# Shaping a helical minibinder against a fungal cytochrome b5 domain protein

The starting design is a 76-residue helical minibinder that lays its first two helices against a cytochrome b5 heme-binding domain-containing protein from Favolaschia claudopus. All structures and binding changes here are computational predictions, not observations.

Target: MSNSWSNEKKRPLILPPANKDLNANLEQAASELPCLTASELEGWSKETEYEYGARIFVGLKDYVFDVTSVPELHPTGGFGSYAFKDISYALVKGSILEEDTLVSGYSSHSQQEVKELREWLSAFLLRFPVVAKLIQA

Starting binder: EEEEEEEEIEEAEAFFSFLLDLAELSGSESLFRRVKGRFKKFVSRITKDTDLFKKLEERFLAKIEEKEEEEEEEEQ

Predicted structure:
């Protein structure tokens, strides 16, 4: 690669400058996206490894994000166990343990956790494109 | 033994650094403070050795200084 950090291009290729607009229209924009269960998202790891190249996805709340721009989330990148997982539980617990990425479909009854997940959702929407809806099986 | 603990700590540091960057980009100081507090709590839970905790803190501070230097260069 001649320019490995031409880097707005490498990093935000899929991140539109309209993240603020996406936040405002998330439900409408998401209505046209495919739906995945956590199991289907995990299955993408086998399919995307070959055909998508280095594309990496994570689930957060009701959405799947393309986090390919984050090298640490790649399979050898330090916390690649998050890749192709619903990370809602691990994220609100502040856990890096692999077993905490096995908690899919996490639905918190805590007002604190609900608020925190919404804050994390907003942060992800500013940084990463939404590529699918994450649904319960 | 110590190598396994250091690997766990390096993974945690990378993860919490990612979360700090994300919180900063979102403009959420509340998320930023939460991540910082969770990192400190995580380190204190996996090590009772204050020397290891200080080593982690020094490495984390060095990363913060590196980011501050990059921001100053961009402003120029």
């Amino acid at each position: 690669m001649s320019n490995s950090w031409s880097n707005e291009k490498k990093r935000p290729l899929i991140l539109p400058p309209a993240n603020k607009d996406l936040n405002a229209n998330l439900e409408q924009a998401a209505s046209e996206l495919p739906c995945l269960t956590a199991s289907e998202l995990e299955g993408w790891s086998k399919e995307t490894e070959y055909e998508y190249g280095a594309r990496i996805f994570v689930g957060l709340k009701d959405y799947v994000f393309d986090v390919t721009s984050v090298p640490e989330l790649h399979p050898t990148g330090g916390f690649g166990s998050y890749a192709f997982k619903d990370i809602s539980y691990a994220l609100v617990k502040g856990s890096i343990l692999e077993e905490d990425t096995l908690v899919s479909g996490y639905s918190s009854h805590s007002q604190q956790e609900v608020k925190e997940l919404r804050e994390w959702l907003s942060a992800f929407l500013l940084r990463f494109p939404v590529v699918a809806k994450l649904i319960q099986a | 033994e110590e190598e396994e603990e250091e690997e766990e700590i390096e993974e945690a540091e990378a993860f919490f650094s990612f979360l700090l960057d994300l919180a900063e980009l979102s403009g959420s100081e509340s998320l930023f403070r939460r991540v910082k507090g969770r990192f400190k709590k995580f380190v204190s839970r996996i090590t009772k050795d204050t020397d290891l905790f200080k080593k982690l803190e020094e490495r984390f501070l060095a990363k913060i200084e590196e980011k501050e230097e990059e921001e100053e260069e961009e402003e120029q």

On binder helix 1, F15 meets target F79, Y82 and I96, F18 covers target V70 and F128, and L19 and L22 lie against target W120. Helix 2 brings L31 and V35 to the same tryptophan, pairs R38 with target E116, and rests F42 on target I96.

Each step makes substitutions in the best binder so far, the template, and is compared with it.

## The target's G94–L97 loop and the central patch

E11->N + F42->N + R45->L is predicted to stabilize the complex. Binder F42 only leaned on target I96, whereas N42 hydrogen bonds to the backbone of G94 and I96, a natural job for a small amide beside a loop. L45 finds target L97, where the arginine had no lasting partner, and N11 adds target F79 to its G78 contact. Binder I46 also reaches I96. The credit can't be divided, and all three enter the template.

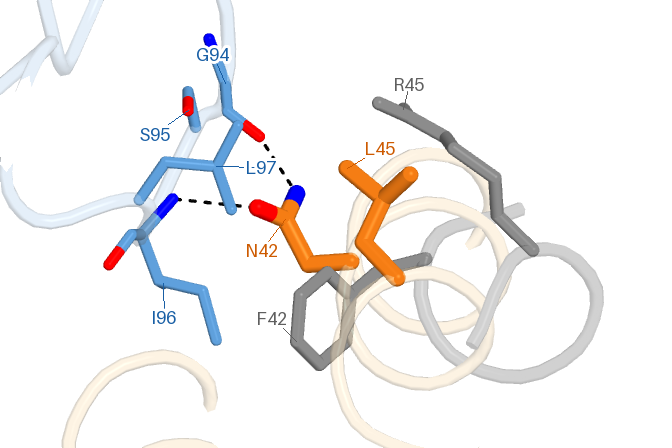
F42->N and R45->L beside target G94 to L97, with old side chains gray, new ones orange and target residues blue. Here and below, any dashes link polar atoms that lie close in one sampled model; the description keeps to bonds found in a majority of the models.

After L19->K + S30->K + N42->L, the binder is expected to hold on far more loosely than the template. No reliable bound structure emerges. Leucine cannot make N42's side-chain hydrogen bonds, and the lysines replace binder L19, which touched target L91 and W120, and S30, which bonded to target E119. Any of these could be responsible.

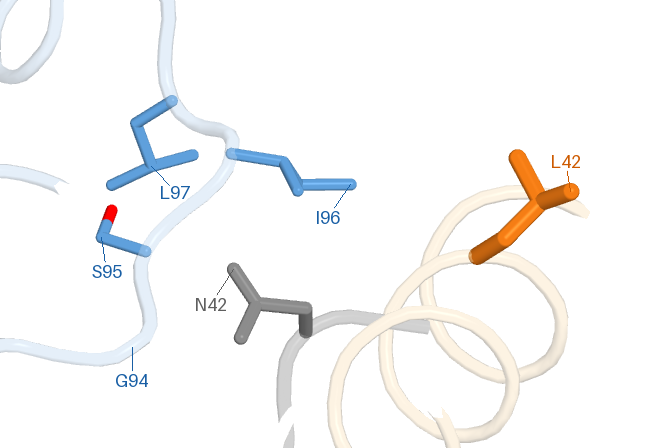
N42->L laid onto the earlier pose, by target G94 to L97.

F18->V + L25->F + R34->L brings a predicted loss in affinity. Its placement is uncertain, so only the old contacts can guide us. Valine probably falls short of target V70 and F128, leucine cannot keep R34's salt bridge to target E116, and phenylalanine adds bulk beside target L126 and R127.

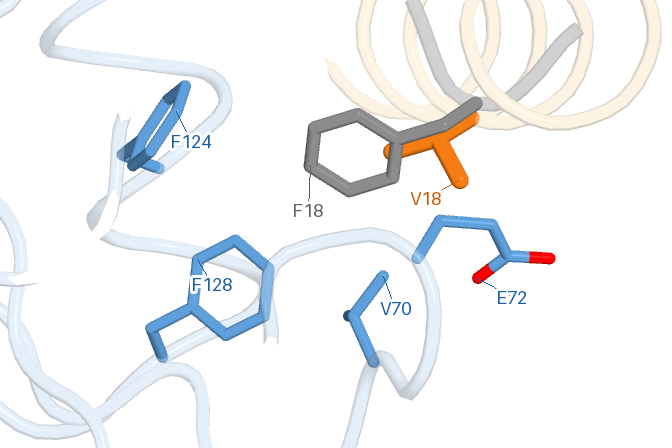
F18->V near target V70, E72, F124 and F128.

L31->Y makes a far worse binder in the model. Binder L31 sat against target E116, E119 and W120, and this single substitution leaves no convincing docking arrangement. The likely reading is that the site fits leucine closely and cannot take a long, rigid ring.

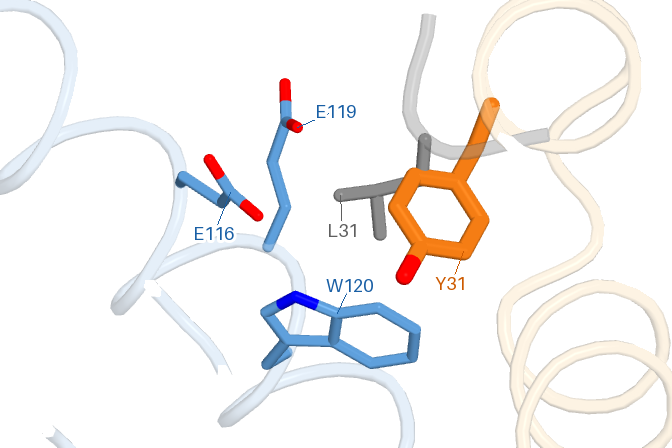
L31->Y laid onto the earlier pose, with target E116, E119 and W120.

## The rim of the interface

L25->E + S26->L + S30->Y is computed to stabilize the complex. Binder E25 turns a nonpolar contact with target L126 and R127 into a salt bridge with R127. S26 touched only target A123, but L26 spreads over E119, S122, A123 and L126. Y30 gives up the serine's hydrogen bond to target E119 and lies along K115, E116 and E119, whose carbon stems can support a ring. Together these seem to outweigh binder R38's lost contact with target K93, and all three carry forward.

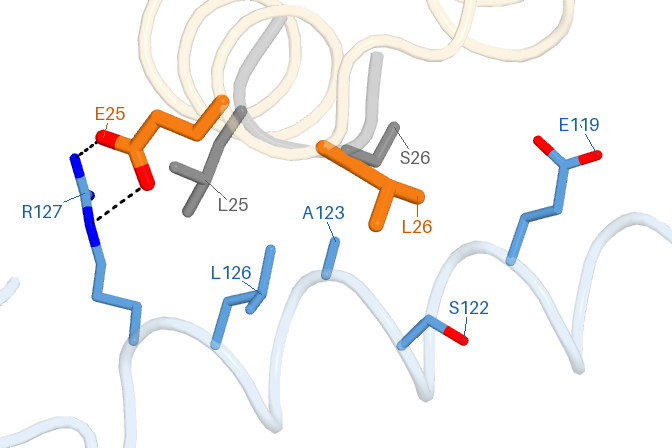
S26->L and L25->E along target E119, S122, A123, L126 and R127.

With A12->K + S28->G + V35->T, the predicted grip is much looser than the template's, and the model cannot settle on a position. Glycine removes S28's hydrogen bond to target E119 and may loosen the binder's turn. Threonine puts a hydroxyl where V35 met target W120, and lysine may crowd target F79 and I96, which alanine only grazed.

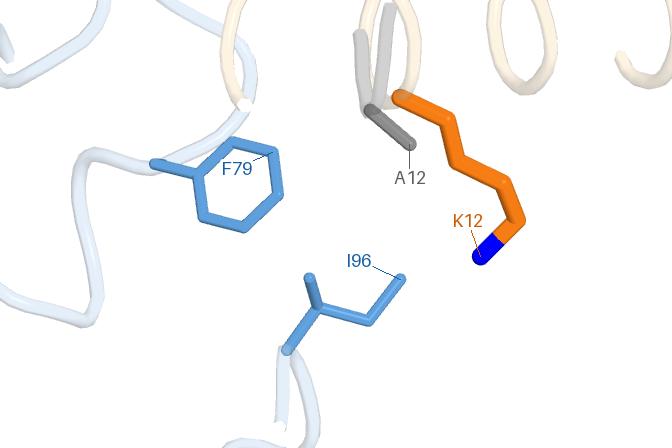
A12->K laid onto the earlier pose, near target F79 and I96.

E8->F + L19->K yields a predicted gain in affinity. Binder E8 had no consistent partner, while F8 covers the hydrophobic pair of target I96 and L97. K19 keeps the leucine's contacts with target L91 and W120, presumably through its methylenes, so this substitution need not explain its earlier group's collapse. Binder F15 gains contacts along the target loop, while N11, A14 and F16 each shed one. Both substitutions join the template.

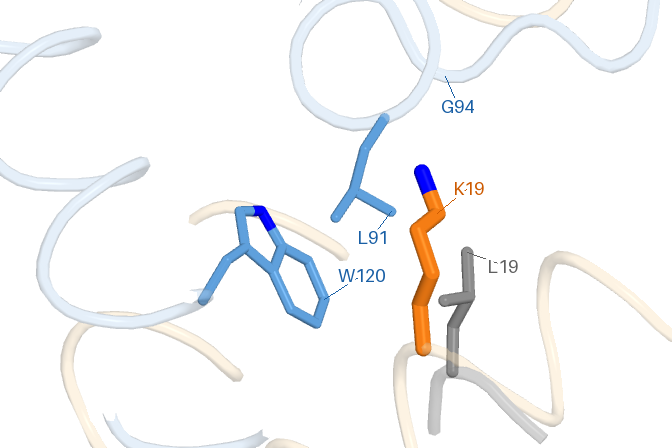
L19->K beside target L91, G94 and W120.

K41->R is modelled as a worse binder. Neither side chain has a persistent target contact, and the charge is the same. Binder F8 loses touch with target L97, but the contacts don't really explain the result.

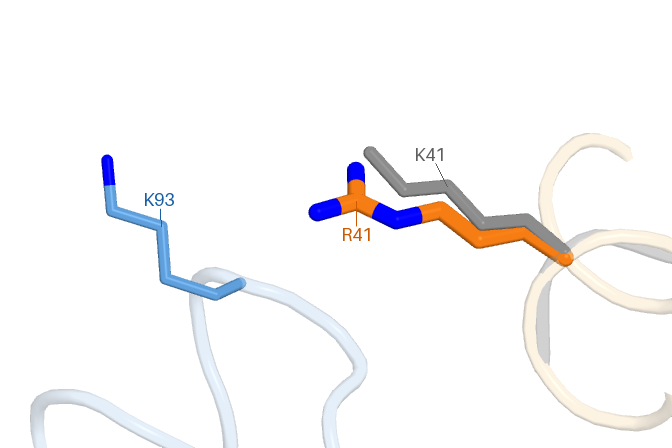
K41->R near target K93, with the old binder laid onto the new pose.

## Around target W120 and beyond

L22->A + L31->F + I46->T is predicted to destabilize the complex severely. No dependable structure results. Alanine would leave a gap where binder L22 met target W120, F124 and R127, position 31 again receives a ring, and threonine offers target S95 and L97 less nonpolar surface than I46 did.

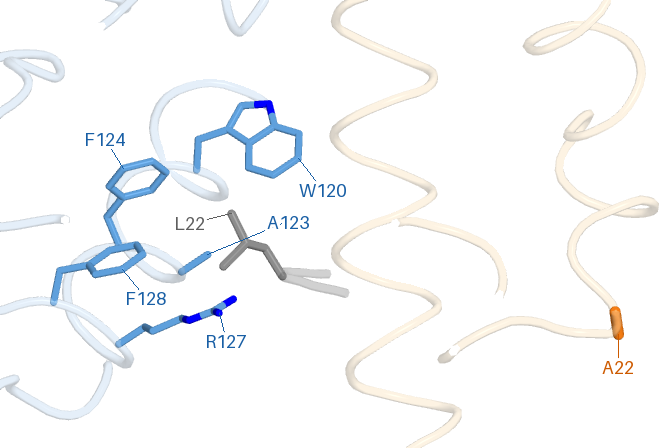
L22->A laid onto the earlier pose, with target W120, A123, F124, R127 and F128.

After L26->M + L31->A + L45->V, the computed hold is far weaker than the template's. The binding mode is unresolved. Alanine probably cannot fill the space by target E119 and W120, which would make a small residue a poor fit too. However, the binder's leucines facing target S122 and K93 change at the same time.

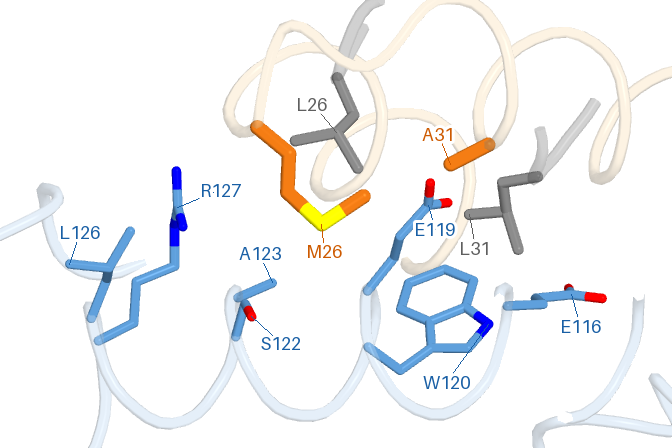
L26->M and L31->A by target E116, E119, W120, S122, A123, L126 and R127.

F18->L + L31->T shows a large predicted loss in affinity, again without a trustworthy pose. Leucine lacks the broad face that binder F18 presented to target V70, F79 and F128. Threonine is shorter and more polar than the leucine beside target W120. Either or both could account for the drop.

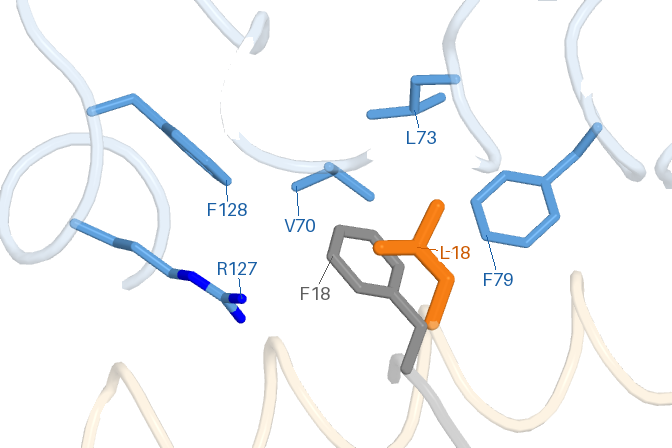
F18->L laid onto the earlier pose, among target V70, L73, F79, R127 and F128.

E25->L + L26->R + L45->D gives a worse binder by prediction. Binder L25 touches target L126 and R127 but forfeits the salt bridge, while R26 forms a new one with target E119. D45 drops the leucine's contact with target K93 despite its opposite charge, and binder F8 and I46 both leave target L97. The new ion pair apparently doesn't pay for those losses.

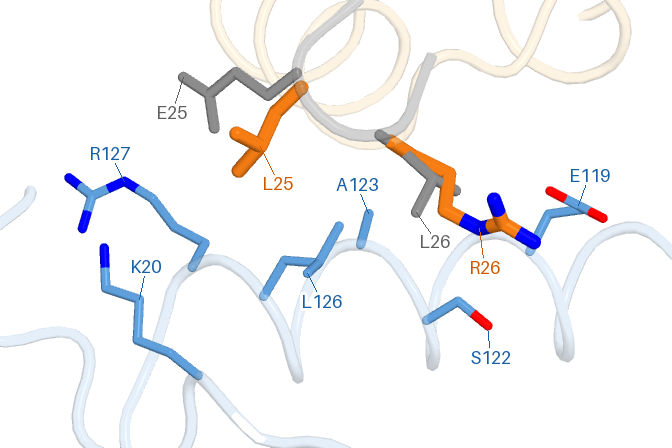
L26->R and E25->L with target K20, E119, S122, A123, L126 and R127.

R59->E is predicted to destabilize the complex strongly. The position is on binder helix 3 and has no stable target contact before or after. Elsewhere, binder F8 loses target L97, and F15 trades target L91 and G94 for L73. Reversing a charge on an already acidic binder might disturb its fold or electrostatics, but that is a guess.

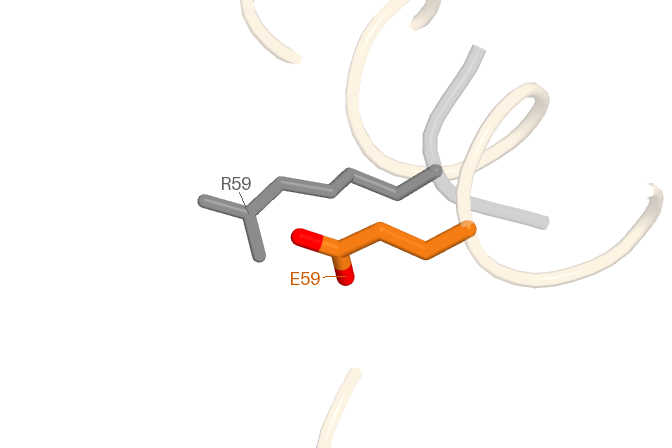
R59->E, with the old binder laid onto the new pose and no target residue close enough to draw.

With F18->Y + L31->I + R34->Q, the binder is expected to cling much less tightly than the template, and its location becomes unclear. Tyrosine adds a hydroxyl to the greasy patch at target V70, F79 and F128. Isoleucine moves the branch point of the side chain facing target W120, and glutamine cannot form a salt bridge with target E116.

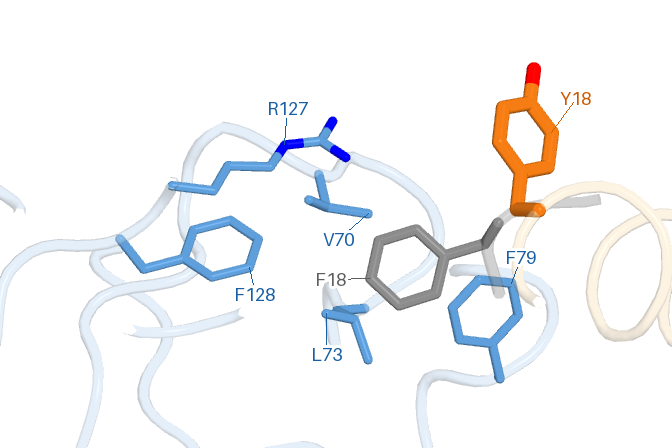
F18->Y laid onto the earlier pose, with target V70, L73, F79, R127 and F128.

L22->H + L31->M + I46->V produces a steep loss in computed affinity, with no credible complex to inspect. Histidine brings a polar ring to target W120 and F124, methionine changes the shape at binder position 31, and valine shortens the reach toward target S95 and L97. Every replacement of L31 so far has fared badly, although only tyrosine was tried alone.

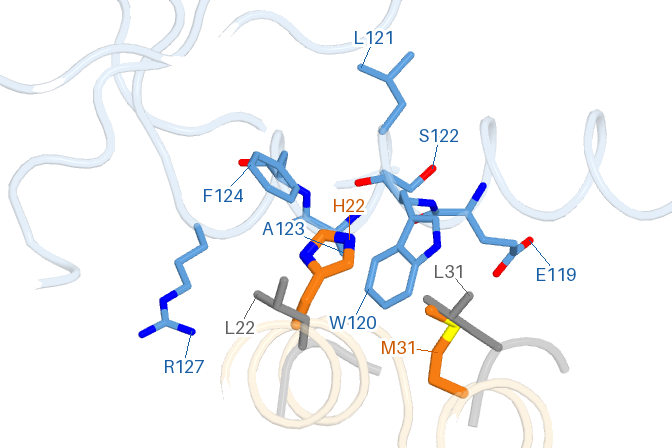
L22->H and L31->M laid onto the earlier pose, along target E119 to F124 and R127.

## Along helix 1 and the turn

K19->N + E25->S + L26->I comes out as a worse binder in the prediction. Binder N19 keeps target W120 but no longer reaches L91, and S25 merely brushes target R127, without a salt bridge. I26 retains the leucine's partners, which points tentatively to the two shortened side chains. Binder F8 also loses target I96, while F18 picks up target L13 and L15.

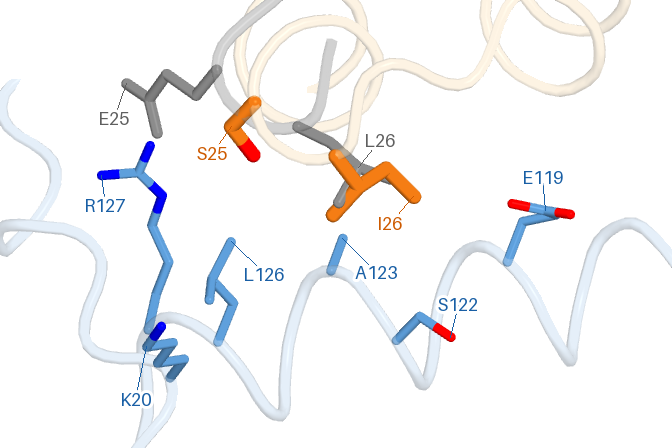
L26->I and E25->S with target K20, E119, S122, A123, L126 and R127.

K19->Q + L22->Q + E25->M greatly destabilizes the modelled complex. Both glutamines keep only target W120, so binder position 19 loses L91 and position 22 loses F124 and R127. M25 touches target A123 and R127 but has no charge to pair. Binder F8 also comes off target I96 and L97. A polar amide at 22 plausibly suits the aromatic surroundings poorly.

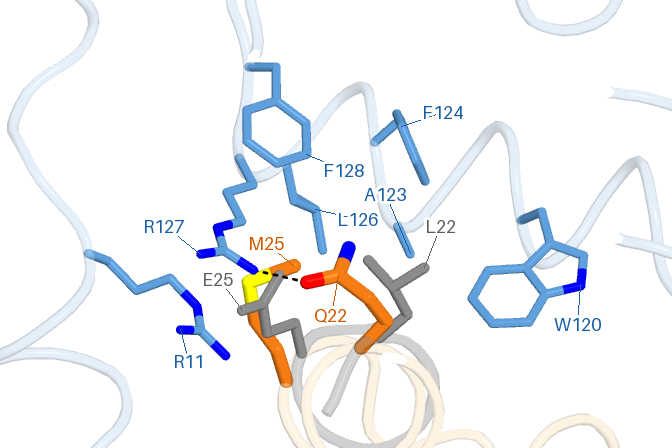
L22->Q and E25->M with target R11, W120, A123, F124, L126, R127 and F128, the old binder laid onto the new pose.

After Y30->N + I46->A, the predicted hold is far looser than the template's. Binder Y30 hydrogen bonded to the backbone of target Q112 and lay on K115 and E119, whereas N30 scarcely meets E119. A46 loses target S95 and L97. With both ends of helix 2 trimmed, the binder shifts, K19 leaves target W120, and binder D21 approaches the like-charged target E72.

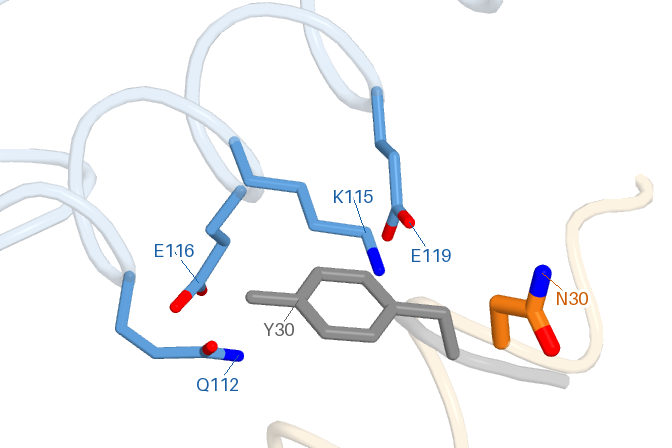
Y30->N beside target Q112, K115, E116 and E119.

F15->L delivers a predicted gain in affinity. The leucine keeps target F79, Y82, G94 and I96, and exchanges L91 for S95. Binder A14 now touches target F79, and K19 hydrogen bonds to the backbone of target L91. The smaller side chain probably lets its neighbours settle against the target. This variant becomes the template.

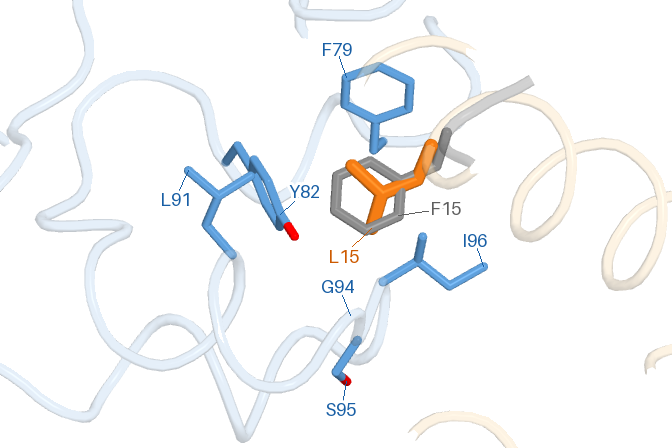
F15->L among target F79, Y82, L91, G94, S95 and I96.

## What the target wants

The best design overall carries E8->F + E11->N + F15->L + L19->K + L25->E + S26->L + S30->Y + F42->N + R45->L. It is predicted to bind far better than the start, with a confidently modelled interface.

Final binder: EEEEEEEFIENAEALFSFKLDLAEELGSEYLFRRVKGRFKKNVSLITKDTDLFKKLEERFLAKIEEKEEEEEEEEQ

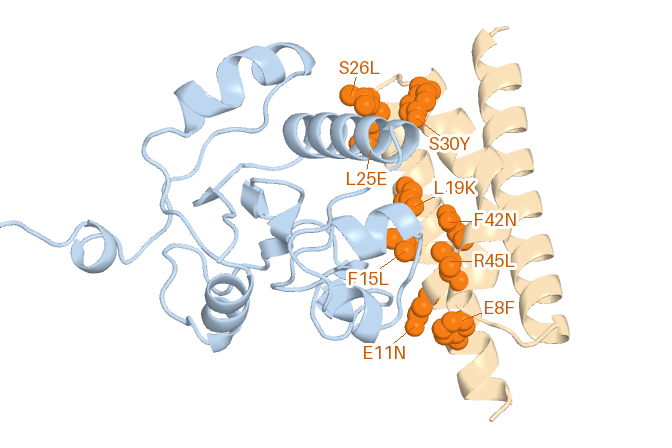
The final complex, with the target pale blue, the binder pale orange and side chains that differ from the start as orange spheres.

The predictions favor a closely fitted hydrophobic centre. Binder L22, L31 and V35 surround target W120, F18 covers target V70, F79, F124 and F128, and leucine beats phenylalanine at binder position 15. A long side chain at 19 reaches target L91. Along the target loop, they favor nonpolar binder F8 and I46 against L97, with L45 by K93 and a small polar N42 by G94.

At the rim, the favored design pairs binder E25 with target R127, and R34 and R38 with target E116. Binder S28 hydrogen bonds to target E119, while L26 and Y30 cover the adjoining helix surface.

The predictions argue against replacing binder L31 or F18, putting small or polar residues at 22, trimming 30 or 46, and removing the rim's salt bridges, though most of that evidence comes from grouped substitutions. They also disfavor K41->R and especially R59->E, so a position without target contacts is not automatically free to change.